Target, a bacterial response regulator receiver domain-containing protein: MSLYRTILLVDDDKEDQEIFRDAIEEVDTSVHCLCANNGEEALVLLSNDITAQPDLLFIDLNMPRLNGKQVLQEIKKQPHLDGIPVIMYSTFFGEADIAEITAAGAVHHMIKPTKFADLCESLERILATRW

Starting nanobody binder, numbered sequentially along its chain: EVQLQASGGGLVQPGGSLRLSCAASGITVGNVPMSWYRQAPGKQREVVATILSDGSLLYQDSVEGRFTISRDMAKNTVYLQMNSLKPEDTAVYFCNALELTGGIRSYWGQGTQVTVSS

Predicted complex (target, then binder):
């Protein structure tokens, strides 16, 4: 059912990471979900071969030090990474944020659902979409 | 200008130990992720160990438990303690710094040869 094997979520909130990981497991147990606590960890993981290369990325827009837009921009500058679809995932998107992340190459943006069932439904649809 | 100076390589017998050092200038060791990479003859360069700016450690599976990455921020230096060395650890080892401010920029030191031979 899912088109993706390995997902990376970049989010500094441990509770959001746990909820997301639980939702992925609920939707498709065959999908491997990795979490990075910040942009630095994400870029290191994506720049080396320590872990399986993700084939879909979810990046929280608002993170300290290196925010989600900066992470997106840096990923899209790398020839070996620019083909990985990036979905921006945040509690809020401003009008300028949407324009900027779209111009930077994000394939989609979604607001973090407040209910677990809504998150699972959204992820099921996203994992079945060829981005 | 960023410079990384790797040293400490040499010839050792299997089971031996070596400690590599990477002295940095132009960049602060505690402010960026620092990694050790290695490249064996005819192979692609691969990451061995990484220390993130917050001190978190990442290791390649084949070296975990045998190698330890560490840093001394007062000396602006990163270390790789290599214990229980095996012939498959033979490679040129490189120090790397990943600058994240103002875009991603990778800085590489010159390599130091590690040879594990019986």
């Amino acid at each position: 059912m899912s088109l993706y094997r390995t997902i990376l979520l970049v989010d500094d909130d441990k509770e959001d990471q746990e909820i997301f990981r639980d939702a992925i497991e609920e939707v498709d147990t065959s999908v491997h979900c990795l979490c990075a606590n910040n942009g630095e960890e994400a870029l290191v993981l994506l720049s080396n071969d320590i872990t399986a290369q993700p084939d879909l990325l979810f990046i929280d827009l608002n993170m300290p030090r290196l925010n989600g837009k900066q992470v997106l921009q840096e990923i899209k500058k790398q020839p070996h990474l620019d083909g990985i679809p990036v979905i921006m995932y945040s509690t809020f998107f401003g009008e300028a944020d949407i324009a900027e992340i779209t111009a930077a190459g994000a394939v989609h943006h979604m607001i973090k659902p407040t209910k677990f069932a809504d998150l699972c439904e959204s992820l099921e649809r996203i994992l079945a979409t060829r981005w | 200008e960023v410079q990384l100076q790797a040293s400490g390589g040499g010839l050792v017998q299997p089971g031996g130990s070596l400690r590599l050092s990477c002295a940095a200038s132009g960049i602060t060791v505690g402010n960026v992720p620092m990694s050790w990479y290695r490249q064996a003859p005819g192979k692609q360069r691969e990451v061995v160990a990484t220390i993130l700016s917050d001190g978190s450690l990442l290791y390649q599976d084949s070296v975990e438990g045998r190698f330890t990455i560490s840093r001394d921020m007062a000396k602006n230096t990163v270390y790789l303690q290599m214990n229980s060395l095996k012939p498959e650890d033979t490679a040129v080892y490189f120090c790397n710094a990943l600058e994240l401010t103002g875009g991603i920029r990778s800085y590489w030191g010159q390599g130091t040869q590690v040879t594990v031979s019986s």

Every structure and binding effect described here is a computed prediction, not a measurement.

## Candidate 1

Q: In the starting binder, Asp54 in CDR2 grazes the target's Asn38, and Ile104 in CDR3 rests against its Leu43 and Glu74. Which direction does predicted binding move with D54A and I104R?

A: Downward, and no reliable pose emerges. A charged arginine may be a poor neighbor for hydrophobic Leu43, though the loss of Asp54 could also matter. The starting design remains the current lead.

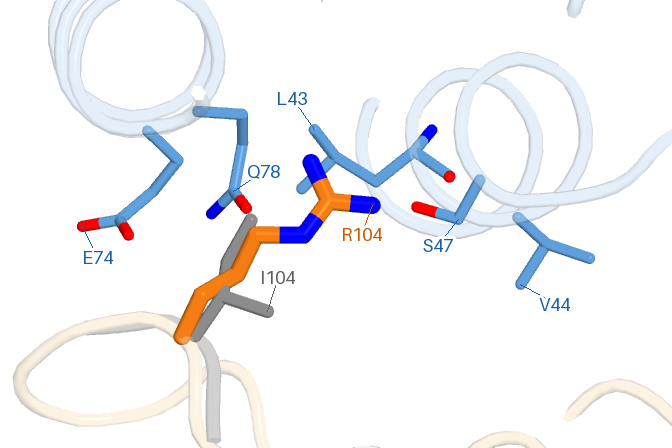
I104R is overlaid on the earlier pose near Leu43 and Glu74, with the old side chain gray, the new one orange and target residues blue. In every panel, a dashed line is a polar contact in that particular model; the text follows the consensus of the predictions, so the two can differ.

## Candidate 2

Q: In CDR3, Thr101 has no lasting contact, while Ile104 lies against the target's Leu43 and Glu74. Would a T101L and I104L variant be expected to bind better or worse than the current lead?

A: Far better. Leu104 packs against Leu43 and Gln78, while Leu101 finds no consistent partner. The binder's Gly103 backbone gains a hydrogen bond to Gln78, and its Asp54 gains a salt bridge to the target's Arg65. Leucine branches farther from the backbone than isoleucine, which may let the loop settle more closely, but the two mutations are not tested separately. Both carry forward in the new lead.

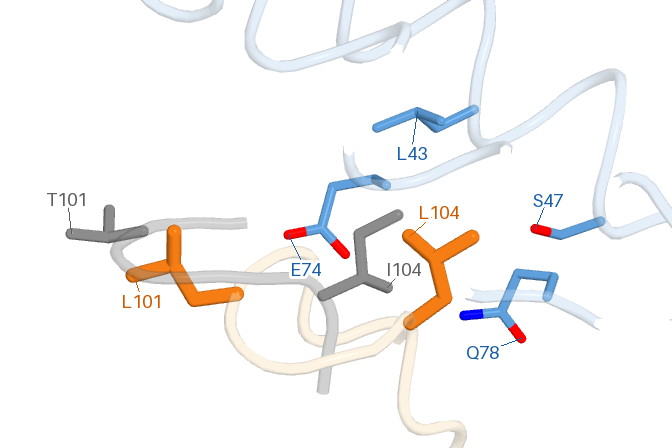
I104L and T101L are shown with the target's Leu43, Glu74 and Gln78.

## Candidate 3

Q: In CDR2, Leu52 lies against the target's Glu40 and Glu41, and Tyr59 has no regular partner. What is the expected binding outcome of L52Y and Y59Q?

A: Likely much impaired, so the lead stands. Tyr52 keeps both contacts and adds Val44. Elsewhere, the binder's Leu98 reaches the target's Ser47, while its Leu58 loses Glu41. The bulky ring may displace neighboring residues, but the contacts do not account for so large a drop.

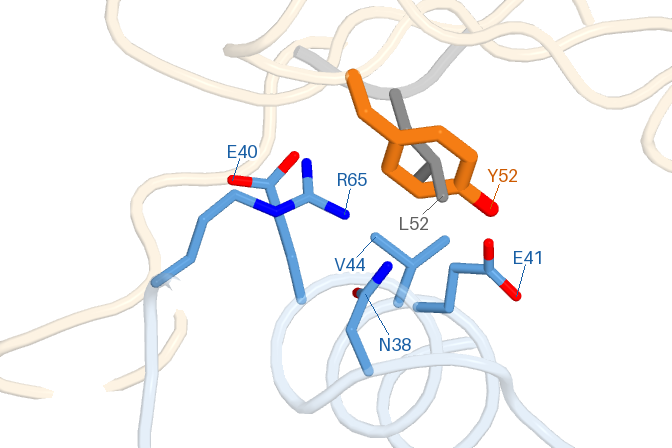
L52Y is shown with the target's Glu40, Glu41 and Val44.

## Candidate 4

Q: Val32 in CDR1 brushes the target's Glu40, and Leu100 in CDR3 packs against Glu40 and Leu43. Is the interaction likely to be reinforced by V32S and L100G?

A: No, it is predicted to be badly undermined, with no dependable pose. Glycine removes a side chain that covers part of the target's helix and may loosen CDR3, while serine makes position 32 less hydrophobic. Either could contribute, and neither is kept.

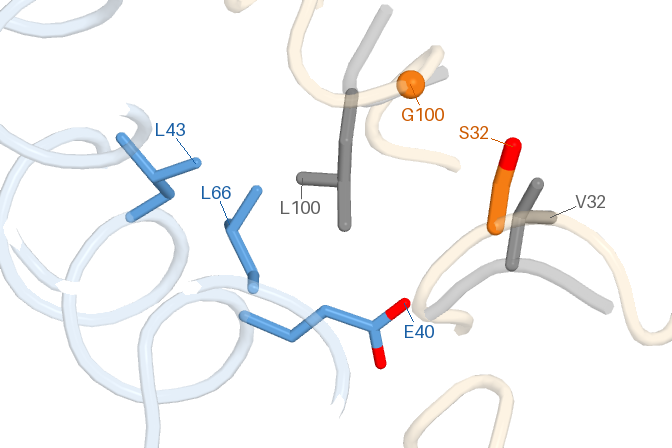
L100G and V32S are shown with the target's Glu40, Leu43 and Leu66.

## Candidate 5

Q: Two CDR2 leucines meet the target's helix, Leu52 at Glu40 and Glu41, and Leu58 at Glu41. What is the predicted effect of L52E and L58I on binding?

A: Negative, and strongly so. The binder cannot be placed with confidence. A glutamate facing two target glutamates would plausibly be repelled, although the change of shape at 58 may add to the damage. The lead is unchanged.

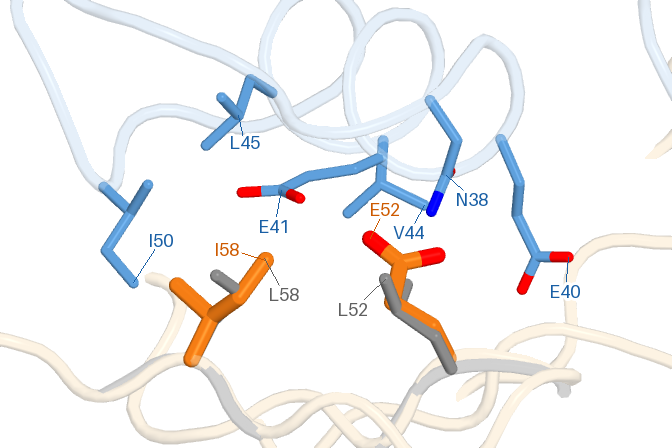
L52E and L58I are overlaid on the earlier pose near the target's Glu40, Glu41 and Val44.

## Candidate 6

Q: The binder's Leu100 contacts the target's Glu40 and Leu43, and its Leu104 contacts Leu43 and Gln78. Which way does computed binding move with L100M and L104N?

A: Sharply downward, leaving the pose uncertain. Both CDR3 leucines help cover Leu43. Polar asparagine seems ill suited to that job, and flexible methionine may fit less snugly at 100. Both mutations are dropped.

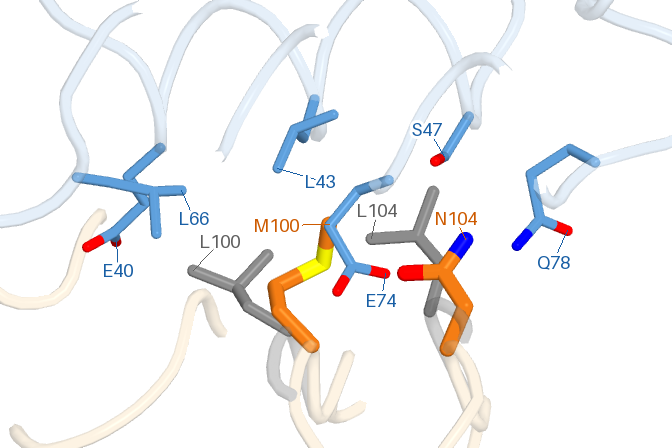
L104N and L100M are overlaid on the earlier pose near the target's Glu40, Leu43 and Gln78.

## Candidate 7

Q: Pro33 in CDR1 sits against the target's Glu40 and Val44, and Leu52 in CDR2 against Glu40 and Glu41. Would a P33S and L52G variant be predicted to bind better or worse than the current lead?

A: Much worse, with no convincing pose. Together the mutations strip nonpolar surface from one patch and make two loops more flexible, which probably leaves little to hold this end of the helix. The lead stays.

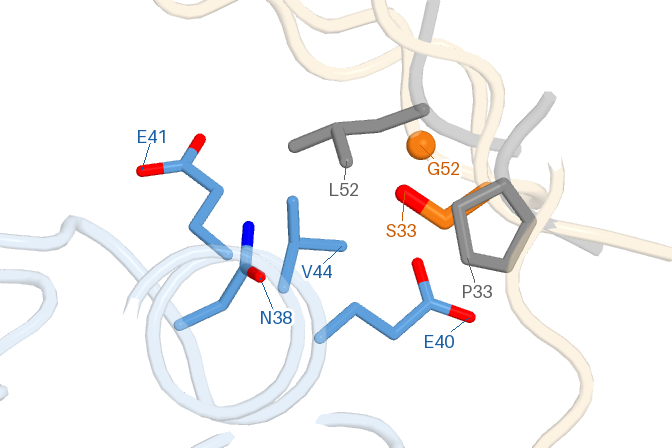
L52G and P33S are shown with the target's Glu40, Glu41 and Val44.

## Candidate 8

Q: Ser53 in CDR2 hydrogen-bonds to the target's Glu40 through both backbone and side chain, and Leu104 touches Leu43 and Gln78. What binding outcome is expected from S53T and L104M?

A: Likely comparable to the current lead, which stays in place. Thr53 preserves both bonds and also packs against Glu40, Met104 keeps leucine's partners, and the binder's framework Val47 picks up the target's Asp49. Retaining a hydroxyl at 53 and a hydrophobic chain at 104 apparently preserves the fit.

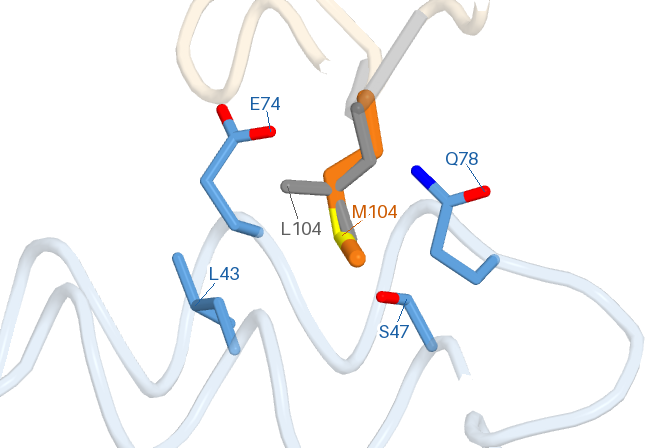
L104M is shown with the target's Leu43 and Gln78.

## Candidate 9

Q: Asn31 in CDR1 makes no persistent contact, while Leu104 meets the target's Leu43 and Gln78. Are N31L and L104I likely to reinforce the interaction?

A: No, they are predicted to undermine it, and neither is kept. Leu31 also lacks a steady partner. Ile104 keeps Gln78 but loses Leu43, and the neighboring Gly103 loses its backbone hydrogen bonds to the target's Glu74 and Gln78. This agrees with candidate 2 in suggesting that shape at 104 helps position the loop, though N31L may play a part.

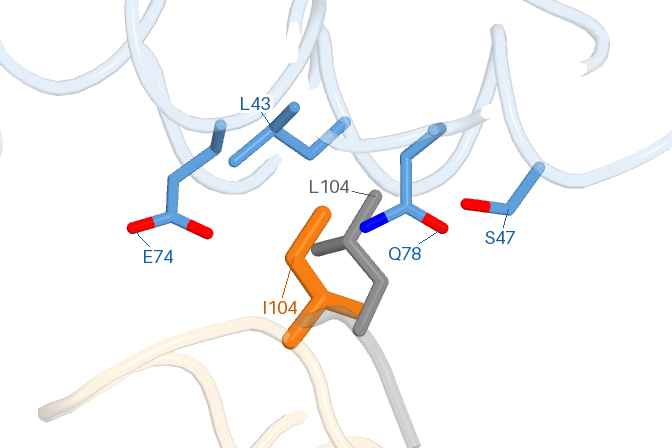
L104I is shown with the target's Leu43, Glu74 and Gln78.

## Candidate 10

Q: The binder's Pro33 rests on the target's Glu40 and Val44, and its Leu104 on Leu43 and Gln78. What is the modelled effect of P33R and L104Q on binding?

A: Negative, by a wide margin, and no trustworthy pose is found. Arginine could in principle pair with Glu40, but it may be too large for proline's place beside Val44. Glutamine also brings a polar group toward Leu43. The lead holds.

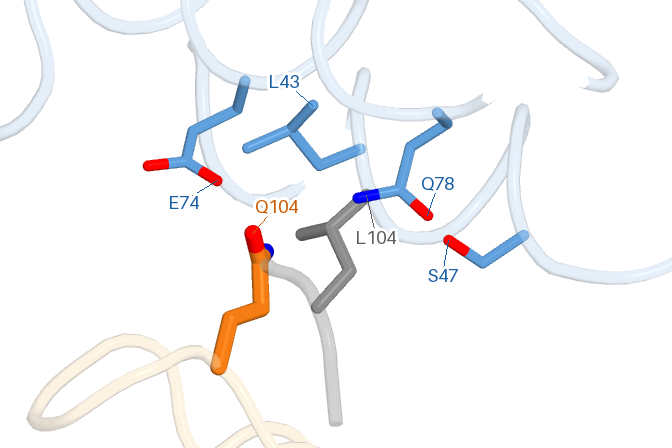
L104Q is overlaid on the earlier pose near the target's Leu43 and Gln78.

## Candidate 11

Q: In CDR3, Leu98 packs against the target's Val44, and the Gly103 backbone hydrogen-bonds to Glu74 and Gln78. Which direction does predicted binding take with L98I and G103R?

A: Steeply downward, so both are discarded. Ile98 makes no stable contact, and Arg103 only skims Glu74 despite their opposite charges. Isoleucine may not reach far enough, and the loop may need glycine's freedom to present its backbone to the target.

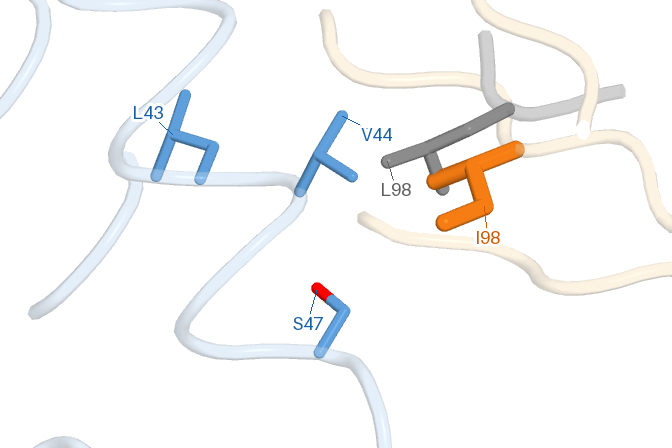
L98I is shown with the target's Leu43, Val44 and Ser47.

## Candidate 12

Q: In CDR3, Leu98 touches the target's Val44, while Ser106 has no consistent contact. Would an L98M and S106Q variant be expected to bind better or worse than the current lead?

A: Better. Met98 spans Val44 and Ser47, and Gln106 lightly touches Ser47. The binder's Val47 gains packing against the target's Asp49, although the salt bridge from Asp54 to the target's Arg65 is lost. Methionine's longer, unbranched chain may follow the helix surface more closely, but Gln106 could share the credit. Both carry forward in the new lead.

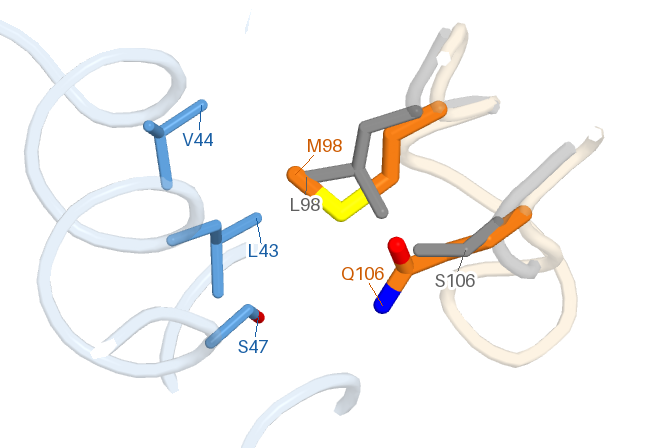
L98M and S106Q are shown with the target's Leu43, Val44 and Ser47.

## Candidate 13

Q: The binder's Leu52 now contacts the target's Glu40, Glu41 and Val44, and Leu104 still meets Leu43 and Gln78. What is the expected binding outcome of L52I and L104R?

A: Likely severely impaired, with no well-defined pose. As in candidate 1, arginine at 104 may be unsuitable beside Leu43, and isoleucine's different branching could also disturb the fit at 52. The lead is retained.

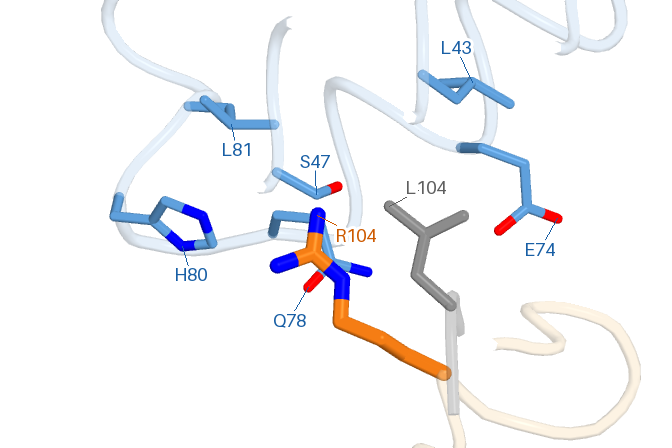
L104R is overlaid on the earlier pose near the target's Leu43, Glu74 and Gln78.

## Candidate 14

Q: The binder's Ser53 forms two hydrogen bonds with the target's Glu40, and its Met98 lies against Val44 and Ser47. Is the interaction likely to be reinforced by S53T and M98L?

A: No, it is likely undermined, and neither is adopted. Thr53 keeps both bonds and adds packing, and Leu98 keeps methionine's partners. The Asp54 salt bridge returns, and Gln106 hydrogen-bonds to the target's Ser47 backbone. However, the binder's Val47 loses its packing and backbone bond to Asp49, and Leu52 loses Val44. Since S53T appears tolerated in candidate 8, removing methionine is the likelier cause, perhaps by shifting how the binder sits.

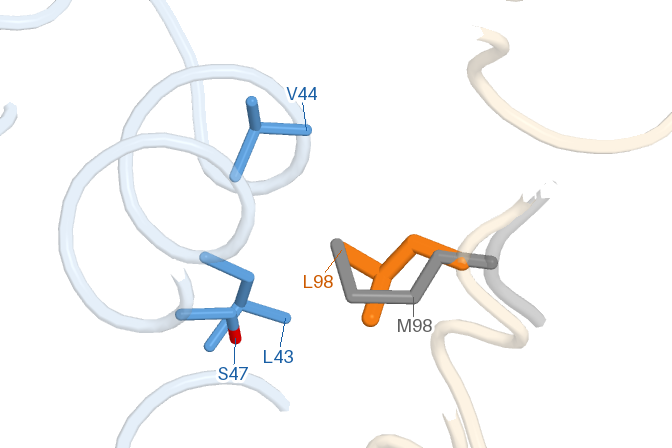
M98L is shown with the target's Leu43, Val44 and Ser47.

## Candidate 15

Q: Tyr59 in CDR2 just grazes the target's Ile50, and Arg105 in CDR3 has no lasting partner. What is the predicted effect of Y59S and R105P on binding?

A: Positive. Ser59 still only brushes Ile50 and Pro105 makes no steady contact, but the binder's Met98 now also reaches the target's Leu43. The mutated residues' own contacts do not explain the gain. Proline may stiffen CDR3 in a useful shape, though its effect cannot be separated from that of Y59S. Both are kept.

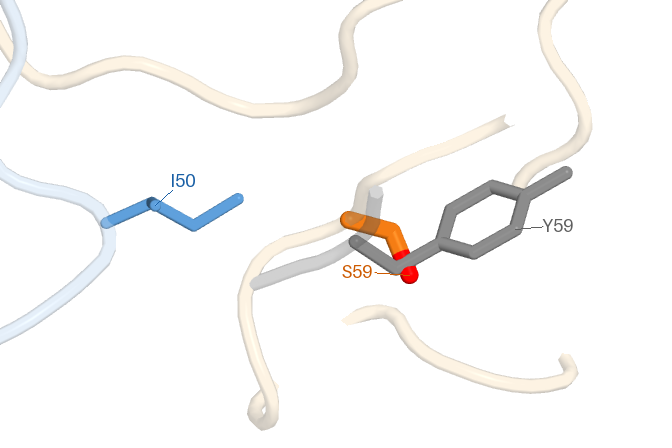
Y59S is shown with the target's Ile50.

## What this target wants

Candidate 15 is the best design overall, with a confidently modelled interface and far better predicted binding than the start. It carries Y59S, L98M, T101L, I104L, R105P and S106Q.

Final binder sequence: EVQLQASGGGLVQPGGSLRLSCAASGITVGNVPMSWYRQAPGKQREVVATILSDGSLLSQDSVEGRFTISRDMAKNTVYLQMNSLKPEDTAVYFCNAMELLGGLPQYWGQGTQVTVSS

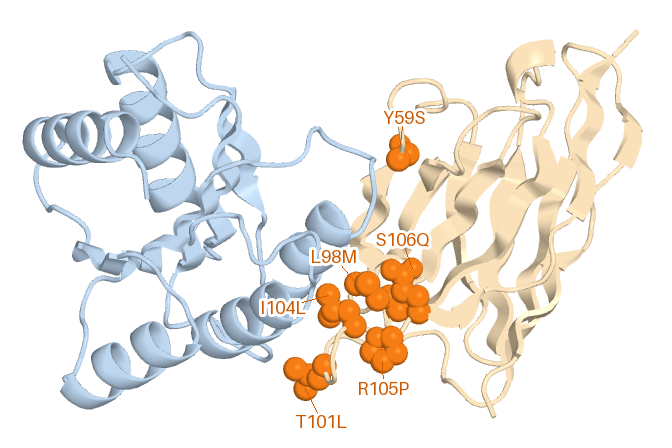
The whole final complex shows the target in pale blue, the binder in pale orange and side chains that differ from the start as orange spheres.

The predictions favor well-shaped hydrophobic side chains along the target's helix from Glu40 to Ser47. Pro33 and Leu52 cover Glu40 and Val44, with Leu52 also touching Glu41, and Leu100 rests on Glu40. Methionine is favored at 98, where it spans Leu43, Val44 and Ser47. Position 104, against Leu43, Glu74 and Gln78, favors leucine and appears to accept methionine. In the final model, Leu101 also packs against Leu66 and Glu74.

The favored polar contacts are short-range ones. A small hydroxyl residue at 53 bonds to the target's Glu40, and the backbones of Gly102 and Gly103 bond to Glu74, with Gly103 also reaching Gln78. Framework Val47 holds the target's loop from Asn48 to Ile50, while the binder's Glu46 remains near the like-charged Asp49, an untested pairing.

Because mutations come in pairs, individual penalties are inferred. The predictions argue against polar or charged residues at 104, isoleucine at 98 or 104, and replacing Pro33, Leu52, Leu100 or Gly103 with the residues tried. Although this surface is rich in glutamates, every candidate that adds an arginine fares worse, so close packing and backbone hydrogen bonds look more promising than added positive charge.